The site posed a mixed chemical problem. Most of it was greasy, a patch of leucines, alanines and a phenylalanine shared between a helix and neighboring strands, which rewards large nonpolar side chains. Along its margins, though, lay a positively charged arginine, a buried-looking glutamate and loop backbone groups, which ask for charge and hydrogen bonds in the right places. The target was the DUF3000 domain-containing protein from Gleimia, and the binder was a nanobody. Every structure and every outcome described here was computed; nothing was measured in the laboratory.

Target sequence: MFVTETLHSAVPSTPVNQPPAEFLEALLTLRSVTTPPHLTLSEIPAPKRIAPFAAALHAQSPIEDDDLPIATGRFIILYNPEAPIEWGAKFRIITQIRSEMDAHLGEDPLLGQVVWSWLHDALDKHSASVRTLNGTVTREHSETFGGLVLKRSEIEVELKASWSTDFNDLAPHFSAWLDLVTQAYGNLDPDSVLAGSGVYV

Starting nanobody sequence: QVQLQESGGGLVQAGGSLRLSCKASGISVKNYDMTWYRQAPGKERELVALITIFGYTFTVDSVKGRFTISRDNVQNTVYLEMNNLKPEDTAVYYCNADGVPPKSNYWGQGTQVTVSS

The predicted pose of the binder on its target:
């Protein structure tokens, strides 16, 4: 499942074919990360209005016979050489992860805190340099009537988060995000041993 | 089964133009950082131009304004448009694909560009 953005640009600007070297070098650091074999990655259009330079990836978990992946994620890299005050740095990472949840876990009043702790744990595991980390965890309950069930689960959870970093080495951040998408897909039990296997070889 | 096949090289007069093509099979160019390198006789292979999976491009200073890298995801092909060619541009030009994640690093066989004075 890929999200595509409308091609309309709200602000006309001179095209820049060659980005600042710092941004280009950051994008190239992603090559060093081994992607879990169960995830499908693709480039997607980046948000147009938030920063002068942006790039975005989409990940999805395997698709079963019936259509939709259990978990999806977006990893968005923003760069502004002027280091906006609200970022406190030149780089800002935005992530969105959406997953179907087991009904028991989805009803846990601490679910938001648990999902948020997965993000912290993943970033810490990879020693990602993180500042100004903000986000939300949203759970969505759906009930279907009329005899046709369109979803495998009545509970979906969405994590949205963003943070800043001083470094142009984005491999730790990307690795943490891949671990988090993997955890959302198949290892949602807080007691699972995801931390020891967050990188596939 | 993965193959990068360069074409479009040849002999050209100084000031002339060529377009190199790198057609891929077995992979989709949209999923790889695609780079043109060149190697002149007796010199080390050097990066000339790069297009990331995100579509951002880079060209080295020695060819800036003369060479342009581009990508056609439908034809699964990467191009290097070379204008105002100089004898110093004489080299074998290689296409390279480097993936995210590291599925593999692939090289073409190269295409000769010779610029006569």
């Amino acid at each position: 499942m890929f999200v595509t953005e409308t091609l309309h640009s709200a602000v006309p600007s001179t095209p820049v074919n060659q980005p600042p070297a710092e941004f280009l070098e950051a994008l190239l650091t992603l090559r060093s990360v081994t992607t879990p074999p169960h995830l499908t990655l693709s480039e997607i259009p980046a948000p147009k209005r938030i920063a002068p330079f942006a790039a975005a990836l989409h990940a999805q978990s395997p698709i079963e016979d019936d259509d939709l992946p259990i978990a999806t994620g977006r990893f968005i890299i923003l760069y502004n050489p002027e280091a906006p005050i609200e970022w406190g740095a030149k780089f800002r990472i935005i992530t969105q992860i959406r997953s179907e949840m087991d009904a028991h876990l989805g009803e846990d009043p601490l679910l938001g805190q648990v999902v948020w702790s997965w993000l912290h744990d993943a970033l810490d595991k990879h020693s990602a340099s993180v500042r100004t980390l903000n986000g939300t965890v949203t759970r969505e309950h759906s009930e279907t009537f009329g005899g046709l069930v369109l979803k495998r689960s009545e509970i979906e959870v969405e994590l949205k988060a963003s943070w800043s970093t001083d470094f142009n080495d984005l491999a730790p951040h990307f690795s943490a995000w891949l671990d988090l998408v993997t955890q959302a897909y198949g290892n949602l039990d807080p007691d699972s041993v995801l931390a020891g296997s967050g990188v596939y070889v | 089964q993965v193959q990068l096949q360069e074409s479009g090289g040849g002999l050209v007069q100084a000031g002339g133009s060529l377009r190199l093509s790198c057609k891929a099979s077995g992979i989709s160019v949209k999923n790889y950082d695609m780079t043109w390198y060149r190697q002149a006789p007796g010199k080390e292979r050097e990066l000339v131009a790069l297009i990331t999976i995100f579509g951002y491009t880079f060209t080295v200073d020695s060819v800036k304004g003369r060479f342009t890298i581009s990508r056609d995801n439908v034809q699964n092909t990467v191009y290097l448009e070379m204008n105002n060619l100089k004898p110093e541009d004489t080299a074998v030009y290689y296409c390279n694909a480097d993936g995210v994640p590291p599925k593999s690093n692939y090289w073409g066989q190269g295409t000769q560009v010779t610029v006569s004075s």

Residues are numbered sequentially along each chain, not by an antibody scheme. In the starting model, the binder's CDR2 covered the greasy patch. Its F54 packed among L27, L30, E43, A55, A56 and L57 of the target, its Y56 lay against P19, F23 and L27 while its side chain hydrogen-bonded to the backbone of A54, and its L50 met L28. Binder residues D33 (CDR1) and D98 (CDR3) both formed salt bridges with the target's R31. The rest of CDR3, chiefly V100, P101 and P102, rested on R31 and the loop at V33 to T35.

The first round tested N31K in CDR1, and computed binding went up. The binder's N31 had made no steady contact, and K31 only grazed the target's L41. So slight a touch does not explain the gain. K31 was carried into the parent sequence.

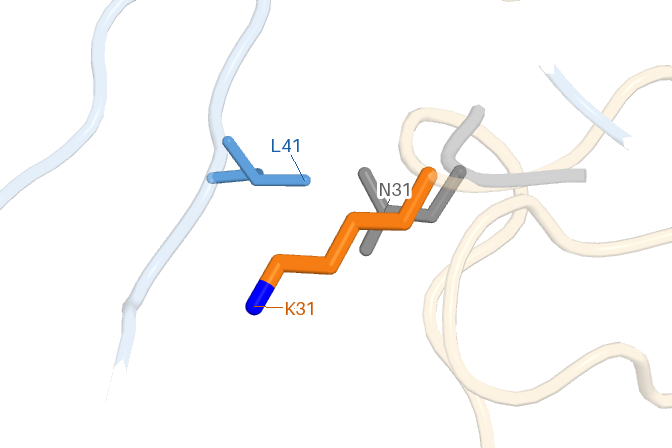
Close-up of N31K beside target residue L41, with the old side chain in gray, the new one in orange and the target in blue. Here and below, any dashes link polar atoms that lie close in one sampled model; the text counts only contacts that most of the models share.

The next round paired I53V with F54Y in CDR2, and the pair was predicted to weaken binding greatly. In the parent sequence I53 lightly touched E43 and L57, while F54 filled the greasy pocket. The calculation settled on no reliable placement for the variant, so there were no new contacts to compare. Tyrosine's added hydroxyl may have suited that nonpolar pocket poorly, but the pair did not separate the two mutations. The parent sequence stood.

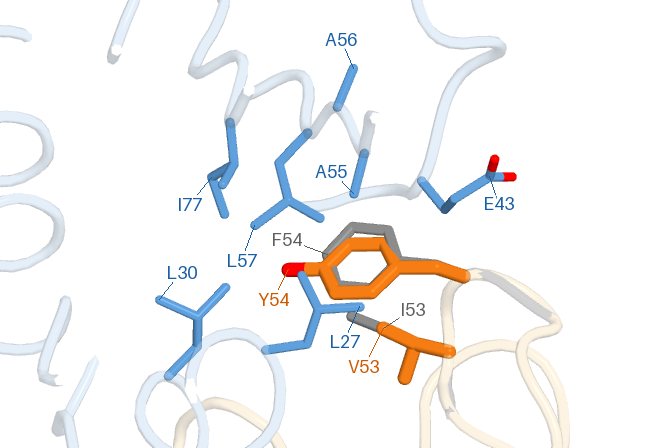
Close-up of F54Y and I53V, laid onto the earlier design's pose, near target residues L27, L30, E43, A55, A56 and L57.

Y56W in CDR2 was then combined with K103I in CDR3, a pair the calculation strongly disfavored. Y56 had joined ring packing to a hydrogen bond with the backbone of the target's A54, whereas K103 had no steady contact. Again the model gave no dependable pose. The larger indole may not have fitted the space that tyrosine occupied, though K103I could have contributed, and neither mutation was kept.

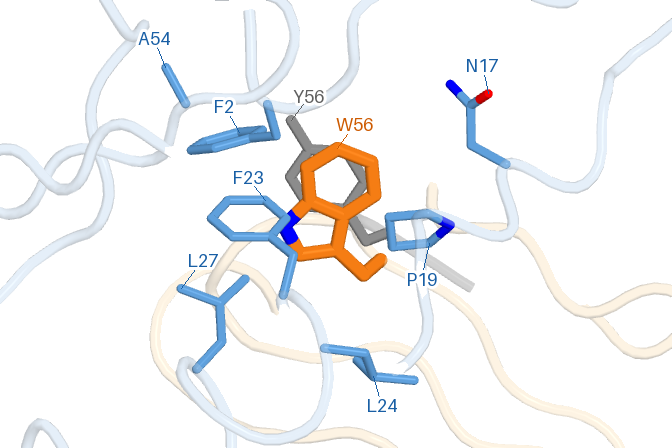
Close-up of Y56W near target residues P19, F23, L27 and A54.

L50A and I53T, both in CDR2, came next, and together they were predicted to be severely damaging. L50 had packed on the target's L28, and I53 had brushed E43 and L57. Both replacements gave up nonpolar bulk facing a greasy surface, which probably cost binding, but with no trustworthy pose the loss could not be assigned to either one. The parent sequence was unchanged.

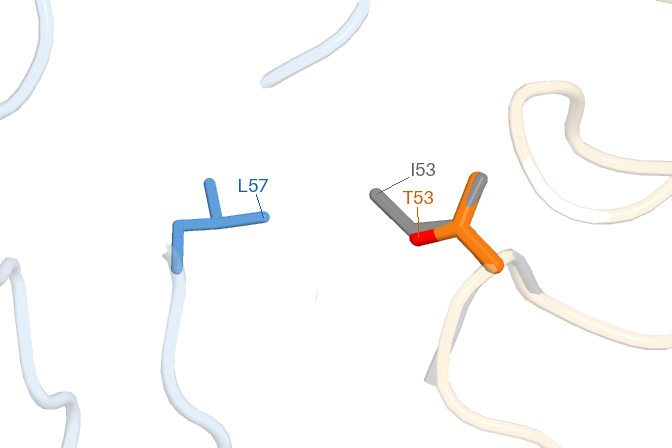
Close-up of I53T, laid onto the earlier design's pose, near target residue L57.

The following round joined F54Y to P101L in CDR3, and computed binding went down sharply. F54 still held the pocket between L27 and L57 in the parent sequence, while P101 touched only T35, and lightly. The variant had no settled pose. F54Y had now appeared in two pairs with different partners, and both had fared badly, which made it a likely culprit without proving it. Neither mutation was retained.

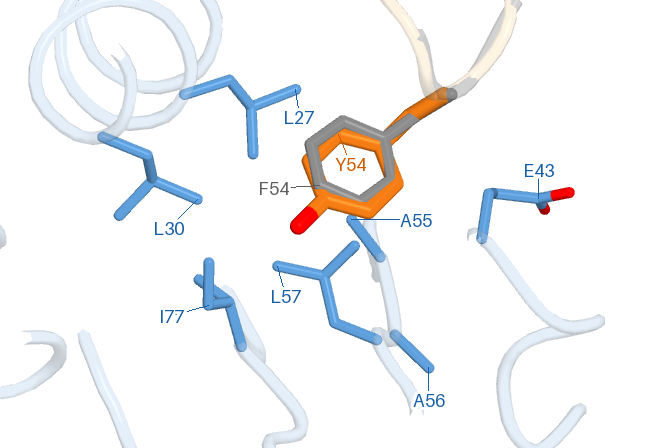
Close-up of F54Y, laid onto the earlier design's pose, near target residues L27, L30, E43, A55, A56 and L57.

V100I, a single mutation in CDR3, was predicted to be tolerated, with binding about the same. V100 had packed on the target's R31; the longer I100 kept that contact and added L30 and F174. The extra nonpolar contacts evidently brought no clear predicted benefit, and V100 stayed.

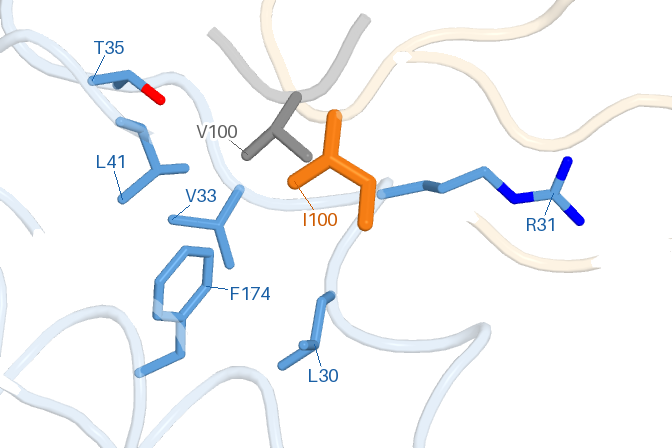
Close-up of V100I near target residues L30, R31 and F174.

Y56F tested the CDR2 tyrosine alone, and it was predicted to weaken binding greatly. F56 still packed on P19, F23 and L27, but the side-chain hydrogen bond to the backbone of A54 was gone. Since the two residues differ only by a hydroxyl, the lost bond was the likeliest reason. Y56 remained in the parent sequence.

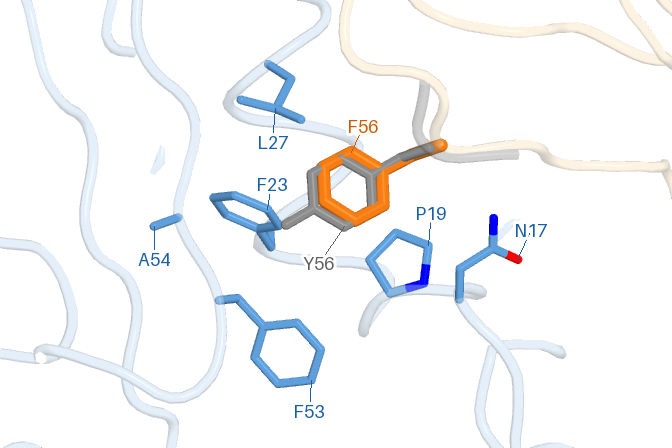
Close-up of Y56F near target residues P19, F23, L27 and A54.

In CDR3, D98E and P101F were introduced together, and the calculation favored them. E98 preserved both the packing and the salt bridge with the target's R31. P101 had merely touched T35, whereas F101 packed on T35, L41, L57 and F174. The pose also shifted: the binder's D33 now packed on R31 and the side chain of K103 hydrogen-bonded to that residue's backbone, while F54 lost its contact with A56. The larger aromatic surface of F101 plausibly helped, although the pair alone could not show how the gain was divided. Both mutations entered the parent sequence.

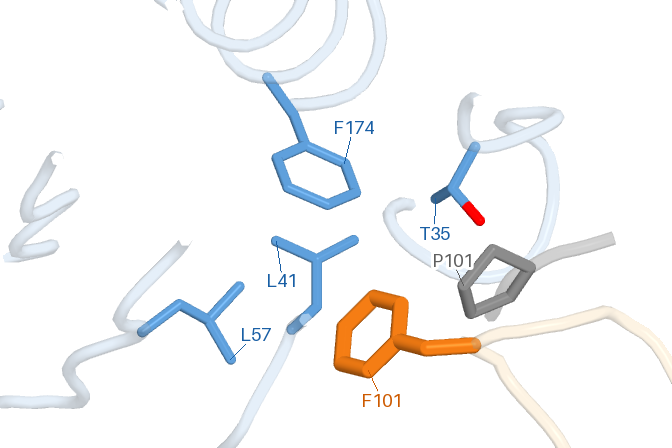
Close-up of P101F near target residues T35, L41, L57 and F174.

G55A in CDR2 left computed binding essentially unchanged. The backbone of G55 had hydrogen-bonded to the target's N17, and A55 retained only a light touch there. That bond therefore appeared to matter little to the prediction. G55 was kept.

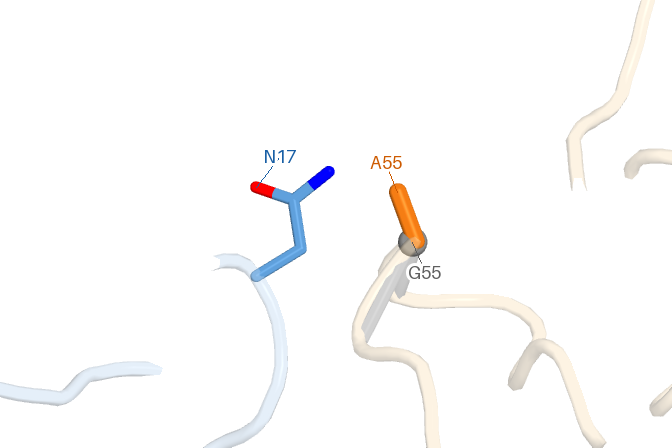
Close-up of G55A near target residue N17.

D33E in CDR1 was next combined with Y56F in CDR2, and the combination was predicted to be severely damaging. E33 kept the packing and salt bridge with the target's R31. F56 kept its greasy contacts but again lost the hydrogen bond to the backbone of A54. The pose shifted too: T57 lost its backbone-to-backbone bond with N17 and E98 its packing on R31, while the side chain of T59 gained a hydrogen bond to Q18. The result agreed with the earlier loss from Y56F alone, but left the effect of D33E unknown. The parent sequence went forward unaltered.

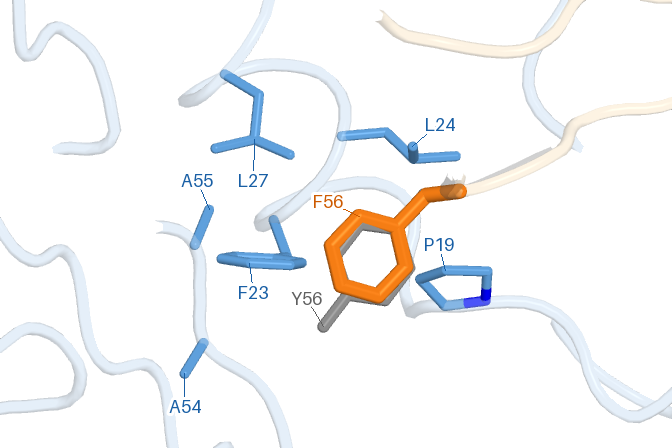
Close-up of Y56F, with the old binder laid onto the new pose, near target residues P19, F23, L27 and A54.

V29I in CDR1 made no appreciable difference to computed binding. Neither side chain had a steady contact with the target, which fits the flat result. The hydrogen bond from K103 to the backbone of R31 disappeared in this model, apparently at little cost. V29 was retained.

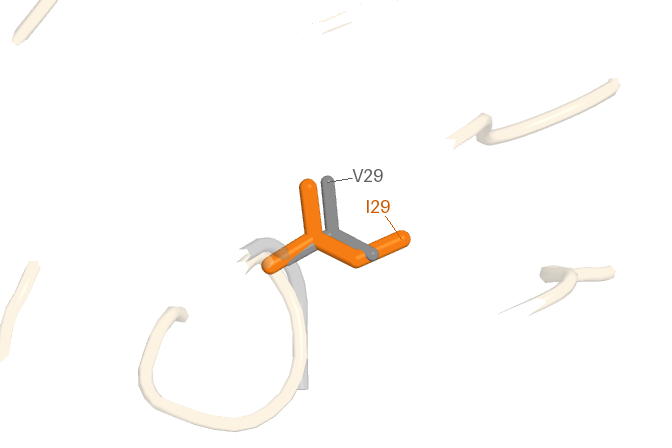
Close-up of V29I, with the old binder laid onto the new pose and no target residue near enough to be drawn.

S28D in CDR1 and T52V in CDR2 were tried together and were predicted to be tolerated, with no clear change. Position 28 touched nothing before or after. T52 had lightly met L24 and L28, and the less polar V52 packed on L24, while the side chain of T57 lost its hydrogen bond to the backbone of N17. The small gain in greasy contact may have been offset by that loss. Neither mutation was adopted.

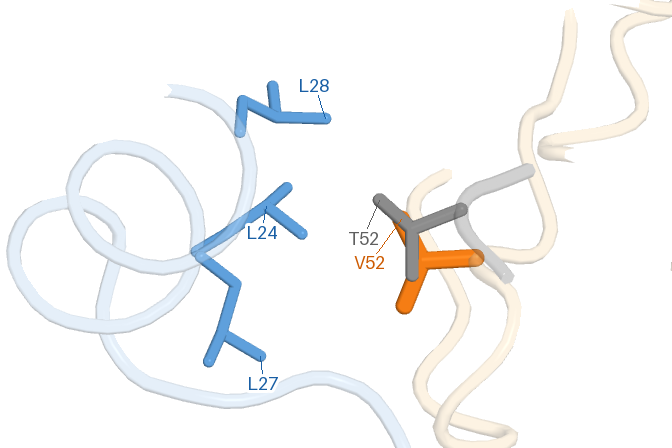
Close-up of T52V near target residues L24, L27 and L28.

S28D returned with E98D, which restored the original CDR3 acid, and computed binding held about level. D98 packed on the target's R31 and kept the salt bridge, just as E98 had. Two hydrogen bonds to target backbone were lost, from T57 to N17 and from K103 to R31. Either acid seemed able to answer the arginine's positive charge. E98 stayed in the parent sequence.

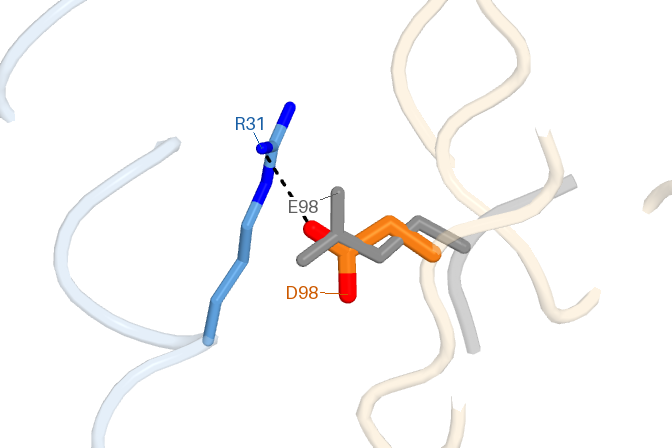
Close-up of E98D near target residue R31.

F58Y in CDR2 and P102S in CDR3 were then made together, and the pair was predicted to strengthen binding. F58 had packed on L24, and Y58 packed on both L24 and Q18. P102 had only grazed T35, and S102 had no steady contact. Nearby, F101 traded its packing on T35 and F174 for packing on S42 and a backbone hydrogen bond to T35; K103 gained packing on T34, and D33 lost its packing on R31. Tyrosine's mix of ring and hydroxyl may have suited a leucine beside a polar glutamine, but the share owed to P102S was not isolated. Both mutations were carried forward.

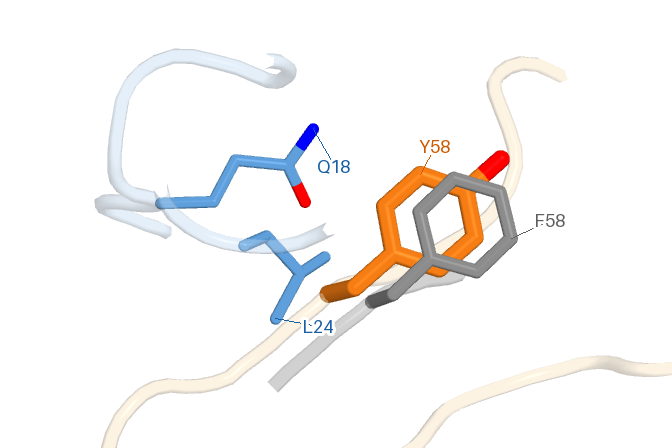
Close-up of F58Y near target residues Q18 and L24.

K31L in CDR1 was paired with Y56H in CDR2, and this pair was strongly disfavored by the calculation. L31 touched the target's L41 as lightly as K31 had. H56 kept the packing on P19, F23 and L27 and even the hydrogen bond to the backbone of A54, so the listed contacts do not explain the drop. The parent sequence remained in place.

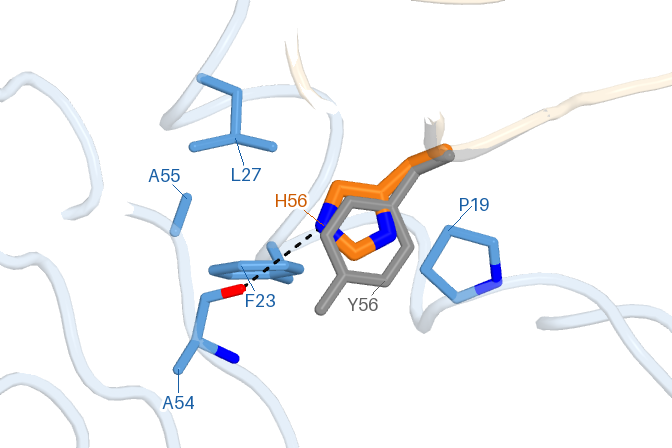
Close-up of Y56H, with the old binder laid onto the new pose, near target residues P19, F23, L27 and A54.

The best design was therefore the one carrying N31K, F58Y, D98E, P101F and P102S, and its predicted binding was far better than that of the starting nanobody.

Final nanobody sequence: QVQLQESGGGLVQAGGSLRLSCKASGISVKKYDMTWYRQAPGKERELVALITIFGYTYTVDSVKGRFTISRDNVQNTVYLEMNNLKPEDTAVYYCNAEGVFSKSNYWGQGTQVTVSS

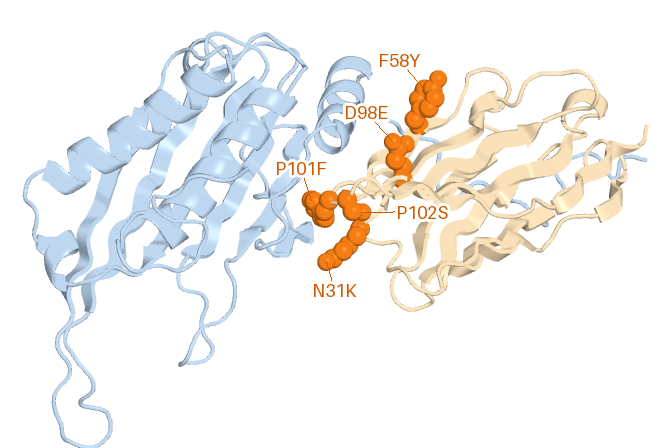
The whole final complex, with the target in pale blue, the binder in pale orange and the side chains that differ from the start shown as orange spheres.

Taken together, the predictions favored a binder whose CDR2 fills the greasy patch and whose CDR3 adds an aromatic ring beside it. Position 56 carried the clearest lesson: tyrosine was preferred, and phenylalanine failed even alone. Tryptophan and histidine also failed, though only alongside other mutations. Position 54 appeared to need phenylalanine, since tyrosine failed in both of its pairs, and trimming L50 and I53 together looked unwise. Position 58 accepted tyrosine beside L24 and Q18, within a favorable pair.

Facing the target's R31, an acid at position 98 was favored, with aspartate and glutamate seemingly interchangeable; D33 supplied a second negative charge. Phenylalanine at 101 probably accounted for much of its pair's gain, because returning E98 to aspartate, alongside S28D, changed little. Lysine at 31 was advantageous for reasons the contacts did not reveal. Positions 29, 55 and 100 tolerated slightly larger nonpolar side chains without clear benefit, so the predictions gave little reason to spend mutations there.